The target is a NucA/NucB deoxyribonuclease domain-containing protein from Actinomycetes, and the sequence used here may cover just one domain.

Target sequence: MPGAKEPLHRLVDTKKQEANRDKSIVECNKVWGNYSGTPLQCDEYPSASTREGSNKGDNRYSVRLIDGTDNETGGRRLNSVYTANRILDGDPFFVKITS

The starting binder is an 82-residue minibinder: DSSSSSAYILYIFILTVKRDDGEVITIPLPVPVNVNASKAEVKRKFRASFREERKYLGPKGYKEFERLAERAMEKALAEFAQ

Backbone model:
């Protein structure tokens, strides 16, 4: 899992984030077909806001369809984390899942 | 970056809460901690982030969330830096 043993790095450049998101959407369409007009959105890991996102070119990413509101909330929460903790462009961070 | 050792671990808390109306929601809560932080600092960081959920859950939902979050936090702290 990207981010577990090697860190992810924040990507601030909005054009590069858009490229990550565009590539992820292509992959979601490839797997699930056209979901336009539904409440679903393509969710990617690592996030489009990281340098390890789908457009890095190493195929170390995953996509899934999730509720669009949940996807947007997740993105806002992550962005708030970056801001509140001064995680700047290119800064590394690891990821651990807990429940 | 420049001489900084401010690497972070982003703990993502995955918590499933049943609200009073019966709706079950899953709350992915990202909480960053500095890799060099003490357990006390990490615990304070987790709890600060948990408190932010109050405005989304209401008082009853937050009560259940807080119980689950505290349990998940204890697991995360046991793994953190020994």
């Amino acid at each position: 899992m990207p981010g577990a043993k090697e860190p992810l790095h924040r990507l601030v450049d909005t054009k590069k984030q858009e490229a990550n998101r565009d590539k992820s959407i292509v992959e979601c369409n490839k797997v699930w077909g056209n979901y336009s007009g539904t409440p679903l959105q393509c969710d990617e890991y690592p996030s489009a806001s990281t340098r390890e996102g789908s457009n890095k070119g190493d195929n170390r990413y995953s996509v899934r369809l999730i509720d669009g509101t949940d996807n947007e909330t997740g993105g806002r929460r992550l962005n708030s984390v970056y801001t509140a903790n001064r995680i700047l462009d290119g800064d590394p961070f690891f990821v651990k899942i807990t429940s | 970056d420049s001489s900084s050792s401010s690497a972070y671990i982003l703990y993502i808390f995955i918590l499933t809460v049943k609200r009073d109306d019966g709706e079950v929601i899953t709350i992915p809560l990202p909480v960053p901690v500095n890799v060099n932080a003490s357990k006390a600092e990490v615990k304070r960081k987790f709890r600060a982030s948990f408190r932010e959920e109050r405005k989304y859950l209401g008082p009853k939902g937050y009560k259940e969330f807080e119980r689950l979050a505290e349990r998940a936090m204890e697991k995360a702290l046991a793994e953190f830096a020994q």

The site has two main parts: an exposed target strand from Pro92 to Thr98, followed by Ser99, and a neighboring helix carrying Arg77, Val81 and Asn85. The binder's first strand pairs with the target strand through backbone hydrogen bonds, while its second strand and first helix meet the target helix. Nothing here has been assayed; all structures and effects on binding are a model's predictions.

## Design 1: positions 11, 12 and 75

Tyr11 to Gln, Ile12 to His and Lys75 to Leu on the binder: predicted binding is sharply down against the starting design.

Originally, binder Tyr11 rests against target Lys96, Ile12 against target Val95 and Ile97, and Lys75 just reaches target Ser99. The variant cannot be placed reliably. A polar histidine on that hydrophobic patch is a plausible cause, though the changes are not separated. The start remains the working design.

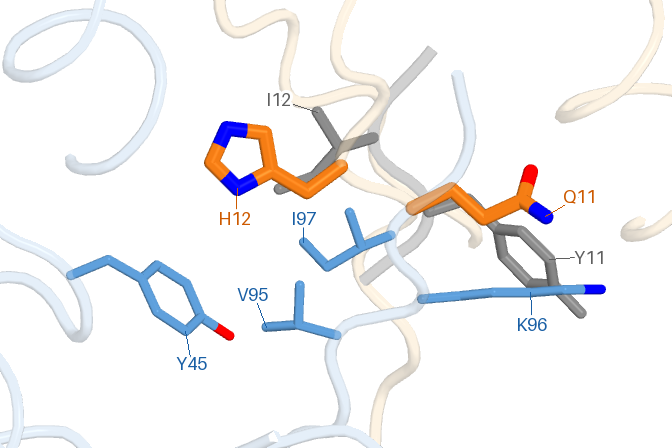
Ile12 to His and Tyr11 to Gln, with old side chains in gray, new ones in orange, and target residues including Val95, Lys96 and Ile97 in blue. Throughout, dashed lines are the polar contacts of just the one model drawn; the text follows the consensus of the predictions, so the two can differ.

## Design 2: position 10

If the binder undergoes Leu10 to Lys, its complex with the target is predicted to form less readily.

This first-strand leucine sits against target Val81 and Phe93, and with lysine no dependable arrangement emerges. The likely cost is burying a charge among nonpolar side chains. Leu10 stays.

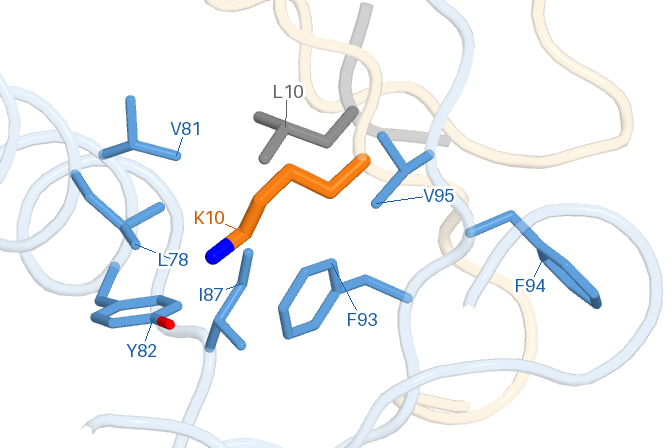
Leu10 to Lys, overlaid on the earlier pose, near target Leu78, Val81, Phe93 and Val95.

## Design 3: position 32

Following Pro32 to Thr, the binder is expected to bind about as strongly as before.

This second-strand proline touches target Val81 and Asn85. Threonine keeps the Val81 contact and hydrogen-bonds to Asn85. Elsewhere, contacts form with target Ile97 and Ser99, while binder Pro28 loses its backbone hydrogen bond to target Arg77. The exchange brings no clear benefit and is not kept.

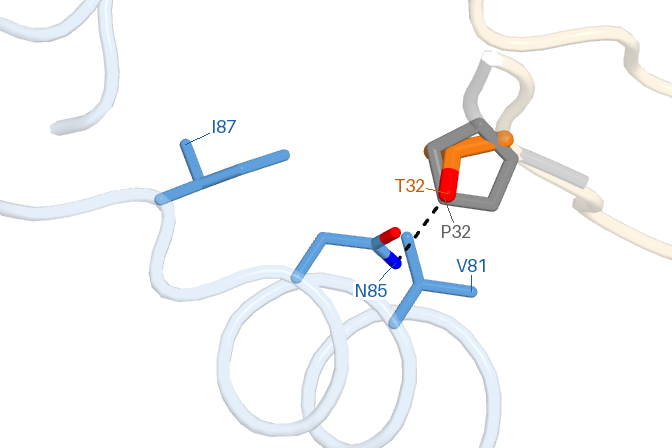
Pro32 to Thr beside target Val81, Asn85 and Ile87.

## Design 4: positions 36, 41 and 66

Asn36 to Ser, Glu41 to Gln and Glu66 to Leu on the binder: computed binding falls far below that of the working design.

These residues lie in a loop, the first helix and the second helix, respectively. None touches the target steadily, yet the variant has no convincing bound position. The contacts do not explain this; an effect on the binder's own fold is possible. The changes are dropped.

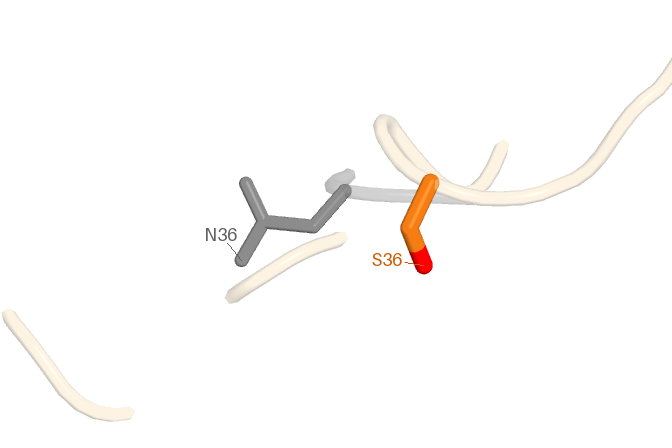
Asn36 to Ser, overlaid on the earlier pose, with no target residue near enough to draw.

## Design 5: position 72

If Ala72 is changed to Ser, the modelled complex forms about as readily.

Alanine in the binder's second helix leans on target Ser99. Serine hydrogen-bonds to target Thr98 and the Ser99 backbone, while binder Ile14 gains contact with target Ile97 and binder Pro28 loses its bond to target Arg77. The new hydrogen bonds may only repay the cost of displacing water. Ala72 stays.

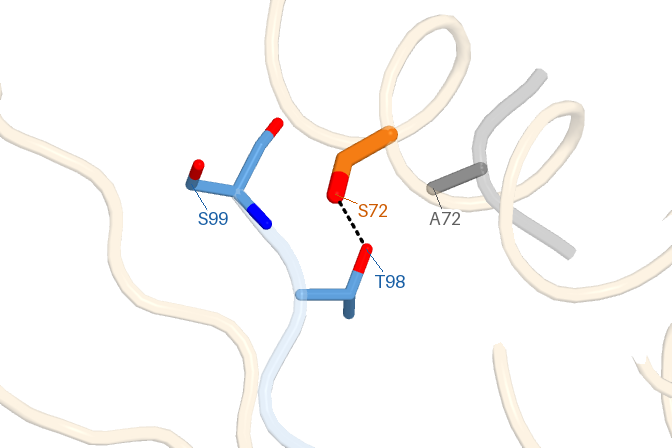
Ala72 to Ser next to target Thr98 and Ser99.

## Design 6: positions 8, 32 and 53

Tyr8 to Trp, Pro32 to Tyr and Glu53 to Trp on the binder: predicted binding is far down against the working design.

Binder Tyr8 and Pro32 both sit against target Asn85, and binder Glu53 forms a salt bridge with target Arg77. The variant yields no trustworthy complex. Larger rings may crowd the space around Asn85, and tryptophan cannot replace the charge pair. None is kept.

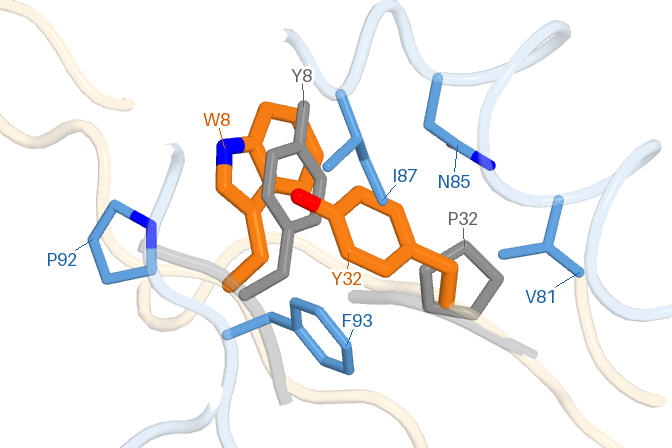
Tyr8 to Trp and Pro32 to Tyr near target Val81, Asn85, Ile87 and Phe93.

## Design 7: position 32

Pro32 to Ala on the binder: predicted binding is sharply up against the working design.

Where proline presses against target Val81 and Asn85, alanine only grazes them and Ile87, and binder Tyr8 no longer leans on Asn85. Added contact therefore cannot explain the gain. Since threonine also removes the proline but brings no benefit, alanine's small size may be what lets the strand settle beside the target helix. This becomes the working design.

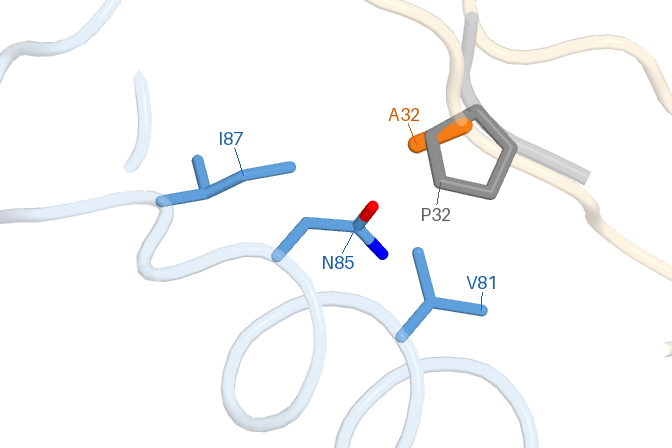
Pro32 to Ala beside target Val81, Asn85 and Ile87.

## Design 8: position 75

If the binder undergoes Lys75 to Tyr, the complex is expected to form less readily.

In the working design, this second-helix lysine hydrogen-bonds to the backbone of target Ser99. Tyrosine merely brushes target Thr98. Binder Ile14 replaces Ala72 against Ser99, and a new salt bridge from binder Glu79 to target Lys96 does not make up the loss. A flexible, positive side chain may suit the end of the target chain better than a ring. Lys75 stays.

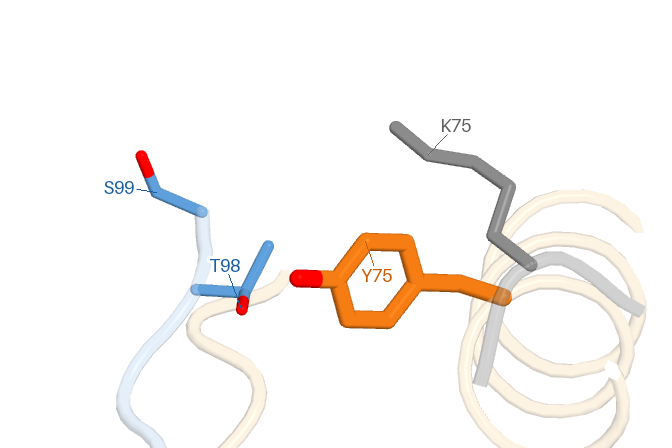
Lys75 to Tyr near target Thr98 and Ser99.

## Design 9: positions 13, 27 and 30

Following Phe13 to Trp, Ile27 to Lys and Pro30 to Glu, the binder is predicted to bind much more weakly.

Tryptophan keeps phenylalanine's contact with target Thr98 and adds Ser99, but neighboring binder Ile14 loses its backbone pairing with Thr98. Lysine gives up isoleucine's faint contact with target Arg77. Proline fits against target Arg77 and Val81, whereas glutamate only skims Arg77 and Leu78. Frayed strand pairing and a looser fit on the helix could both contribute. The changes are discarded.

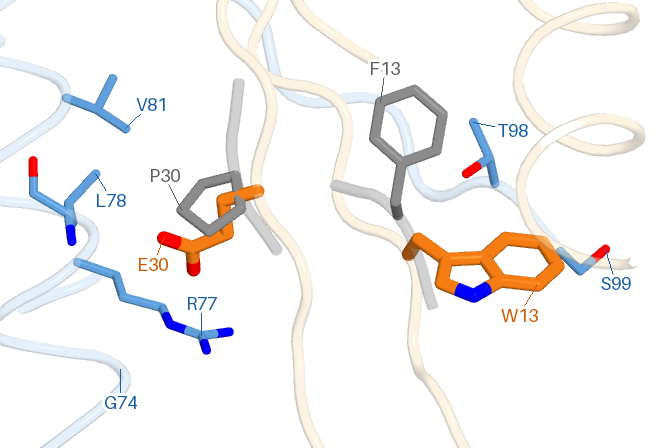
Pro30 to Glu and Phe13 to Trp with target Arg77, Leu78, Val81, Thr98 and Ser99.

## Design 10: positions 8, 12 and 45

Tyr8 to Gln, Ile12 to Leu and Lys45 to Glu on the binder: modelled binding is down against the working design.

Glutamine keeps tyrosine's contacts with target Ile87 and Phe94 but loses those with Asn85, Pro92 and Phe93. Leucine preserves the strand pairing and touches target Ile97, but no longer Val95. In the binder's first helix, glutamate loses lysine's hydrogen bond to target Asn85. Any of these losses could matter, and none of the changes is kept.

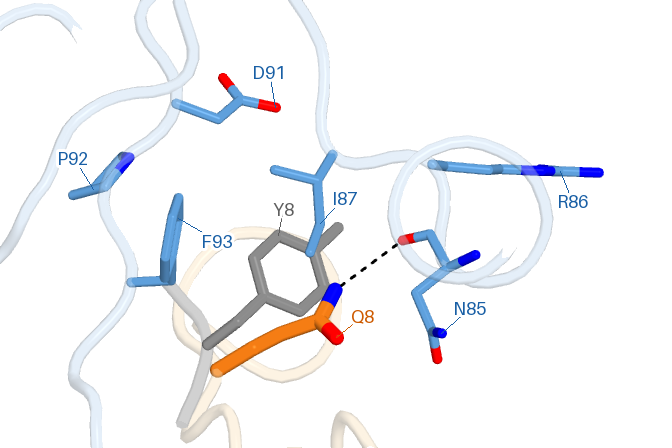
Tyr8 to Gln near target Asn85, Ile87, Pro92 and Phe93.

## Design 11: position 28

If Pro28 is changed to Arg, the complex is predicted to form more readily.

In the working design, this second-strand proline hardly reaches target Arg77. Arginine hydrogen-bonds to it through its backbone, and binder Ala72 and Ala76 settle against target Thr98. The new side chain lies near the like charge of target Arg64, so the benefit may come from backbone geometry more than from charge. Arg28 joins Ala32 in the working design.

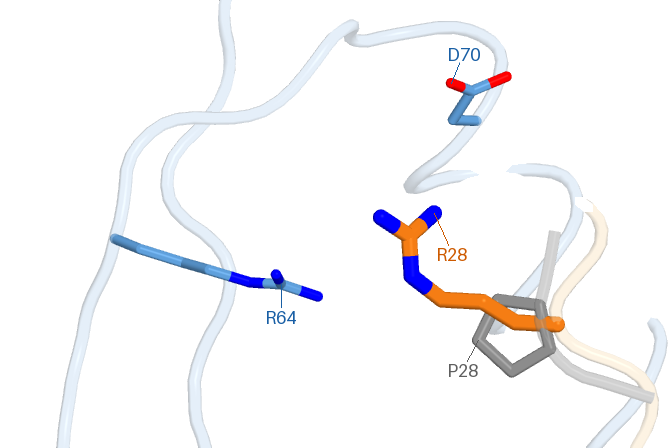
Pro28 to Arg near target Arg64 and Asp70.

## Design 12: position 1

Following Asp1 to Ser, the binder is computed to bind about as strongly as before.

Neither residue makes lasting contact with the target from the binder's amino terminus, so this charge appears unimportant. The change is not carried forward.

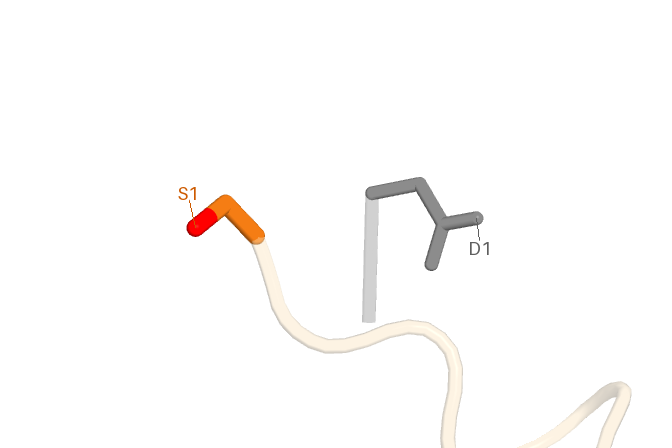
Asp1 to Ser, with no target residue close enough to show.

## Design 13: position 25

Ile25 to Val on the binder: predicted binding is essentially flat against the working design.

Neither side chain steadily engages the target from this second-strand position, and both are beta-branched residues well suited to strands. Binder Tyr8 loses contact with target Phe93 at no evident cost. The working design is unchanged.

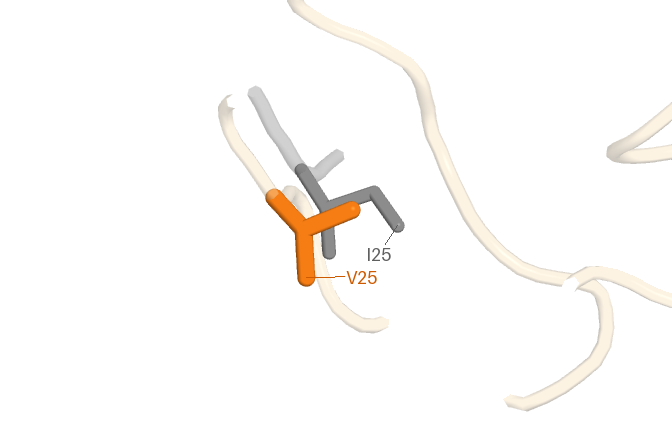
Ile25 to Val, with no target residue within drawing range.

## Design 14: positions 11, 14 and 29

If the binder undergoes Tyr11 to Glu, Ile14 to Tyr and Leu29 to Trp, the complex is expected to form far less readily.

Locally, each change adds something. Glutamate adds a salt bridge to the existing contact with target Lys96, the new tyrosine reaches target Ser99 as well as Ile97, and tryptophan lies against target Arg77, which leucine only grazes. However, binder Tyr8, Ile9 and Ala72 lose interactions with target Phe93, Lys96 and Thr98, respectively. The bulkier residues may disturb the wider fit, though the contacts do not clearly explain so large a drop. None is kept.

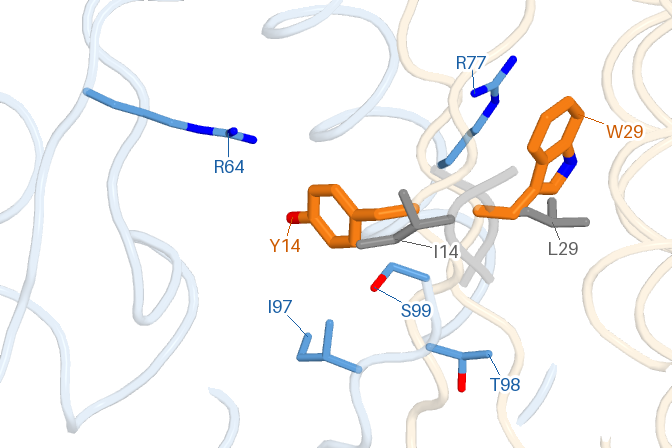
Ile14 to Tyr and Leu29 to Trp with target Arg77, Ile97, Thr98 and Ser99.

## Design 15: positions 8, 25 and 27

Following Tyr8 to Phe, Ile25 to Val and Ile27 to Val, the binder is predicted to bind more strongly.

Lacking the hydroxyl, phenylalanine gives up the hydrogen bond to the target Asn85 backbone. It rests on target Asn85 and Ile87, where tyrosine meets Ile87 and Phe93. Binder Val25 just reaches target Asp70, and Val27, like isoleucine, skims target Arg77. Nearby, binder Thr26 gains a backbone hydrogen bond to Asp70, while binder Arg28 and Leu29 meet target Ile66 and Arg77, respectively.

The second strand seems to sit closer. Ile25 to Val is neutral alone, but no single change can be credited. All three enter the working design.

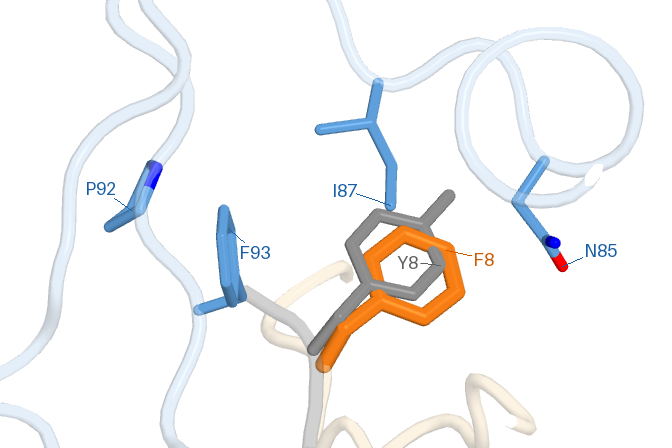
Tyr8 to Phe near target Asn85, Ile87, Pro92 and Phe93.

## Design 16: position 8

Phe8 to Pro on the binder: computed binding is about level with the working design.

Proline keeps the contact with target Ile87 and the backbone pairing with Phe94, trading Asn85 for Phe93. Binder Ala7 now meets target Pro92 and Phe94, and binder Leu10 meets target Val81, which may offset the lost aromatic ring. Phe8 stays.

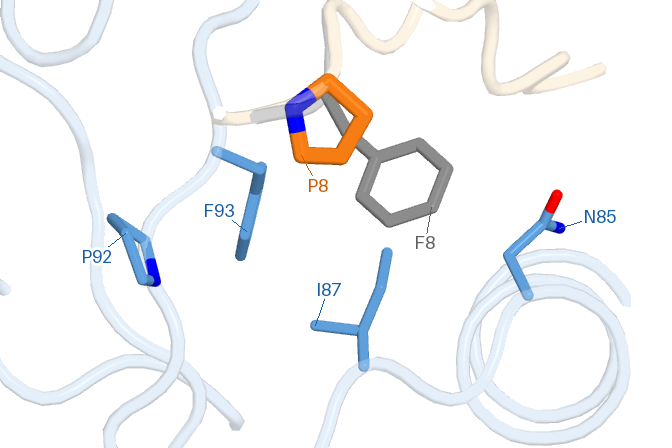
Phe8 to Pro near target Asn85, Ile87, Pro92 and Phe93.

## The resulting binder and what the target favors

Design 15 is the best overall, with predicted binding far above the start. It carries Tyr8 to Phe, Ile25 to Val, Ile27 to Val, Pro28 to Arg and Pro32 to Ala.

Final sequence: DSSSSSAFILYIFILTVKRDDGEVVTVRLPVAVNVNASKAEVKRKFRASFREERKYLGPKGYKEFERLAERAMEKALAEFAQ

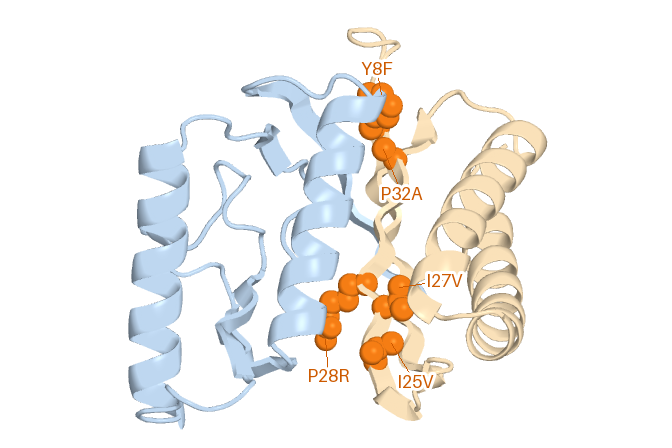
The whole final complex, with the target in pale blue, the binder in pale orange and side chains that differ from the start as orange spheres.

The predictions favor a binder strand, positions 8 to 14, whose backbone pairs with target Phe94, Lys96 and Thr98. Its side chains are largely hydrophobic: Phe or Pro at position 8 against target Ile87, Leu10 against target Phe93, and Ile12 and Ile14 against target Val95 and Ile97.

Along the target helix, they favor a close-lying second strand, with a small alanine at binder position 32 and arginine over proline at 28. Binder Pro30 covers target Arg77, Leu78 and Val81. The best design also retains polar support, from binder Glu53 to target Arg77 and from binder Lys45 to target Asn85, although these three binder positions are never varied alone.

The clearest things to avoid are lysine at binder position 10 and tyrosine at 75. Combinations that add bulky aromatics at the interface, or put polar residues at 12 or 30, also fare poorly, though individual blame is uncertain, and even changes away from the site can be costly. An extra hydrogen bond or salt bridge does not reliably improve predicted binding; the models appear to favor intact backbone pairing and side chains compact enough to allow it.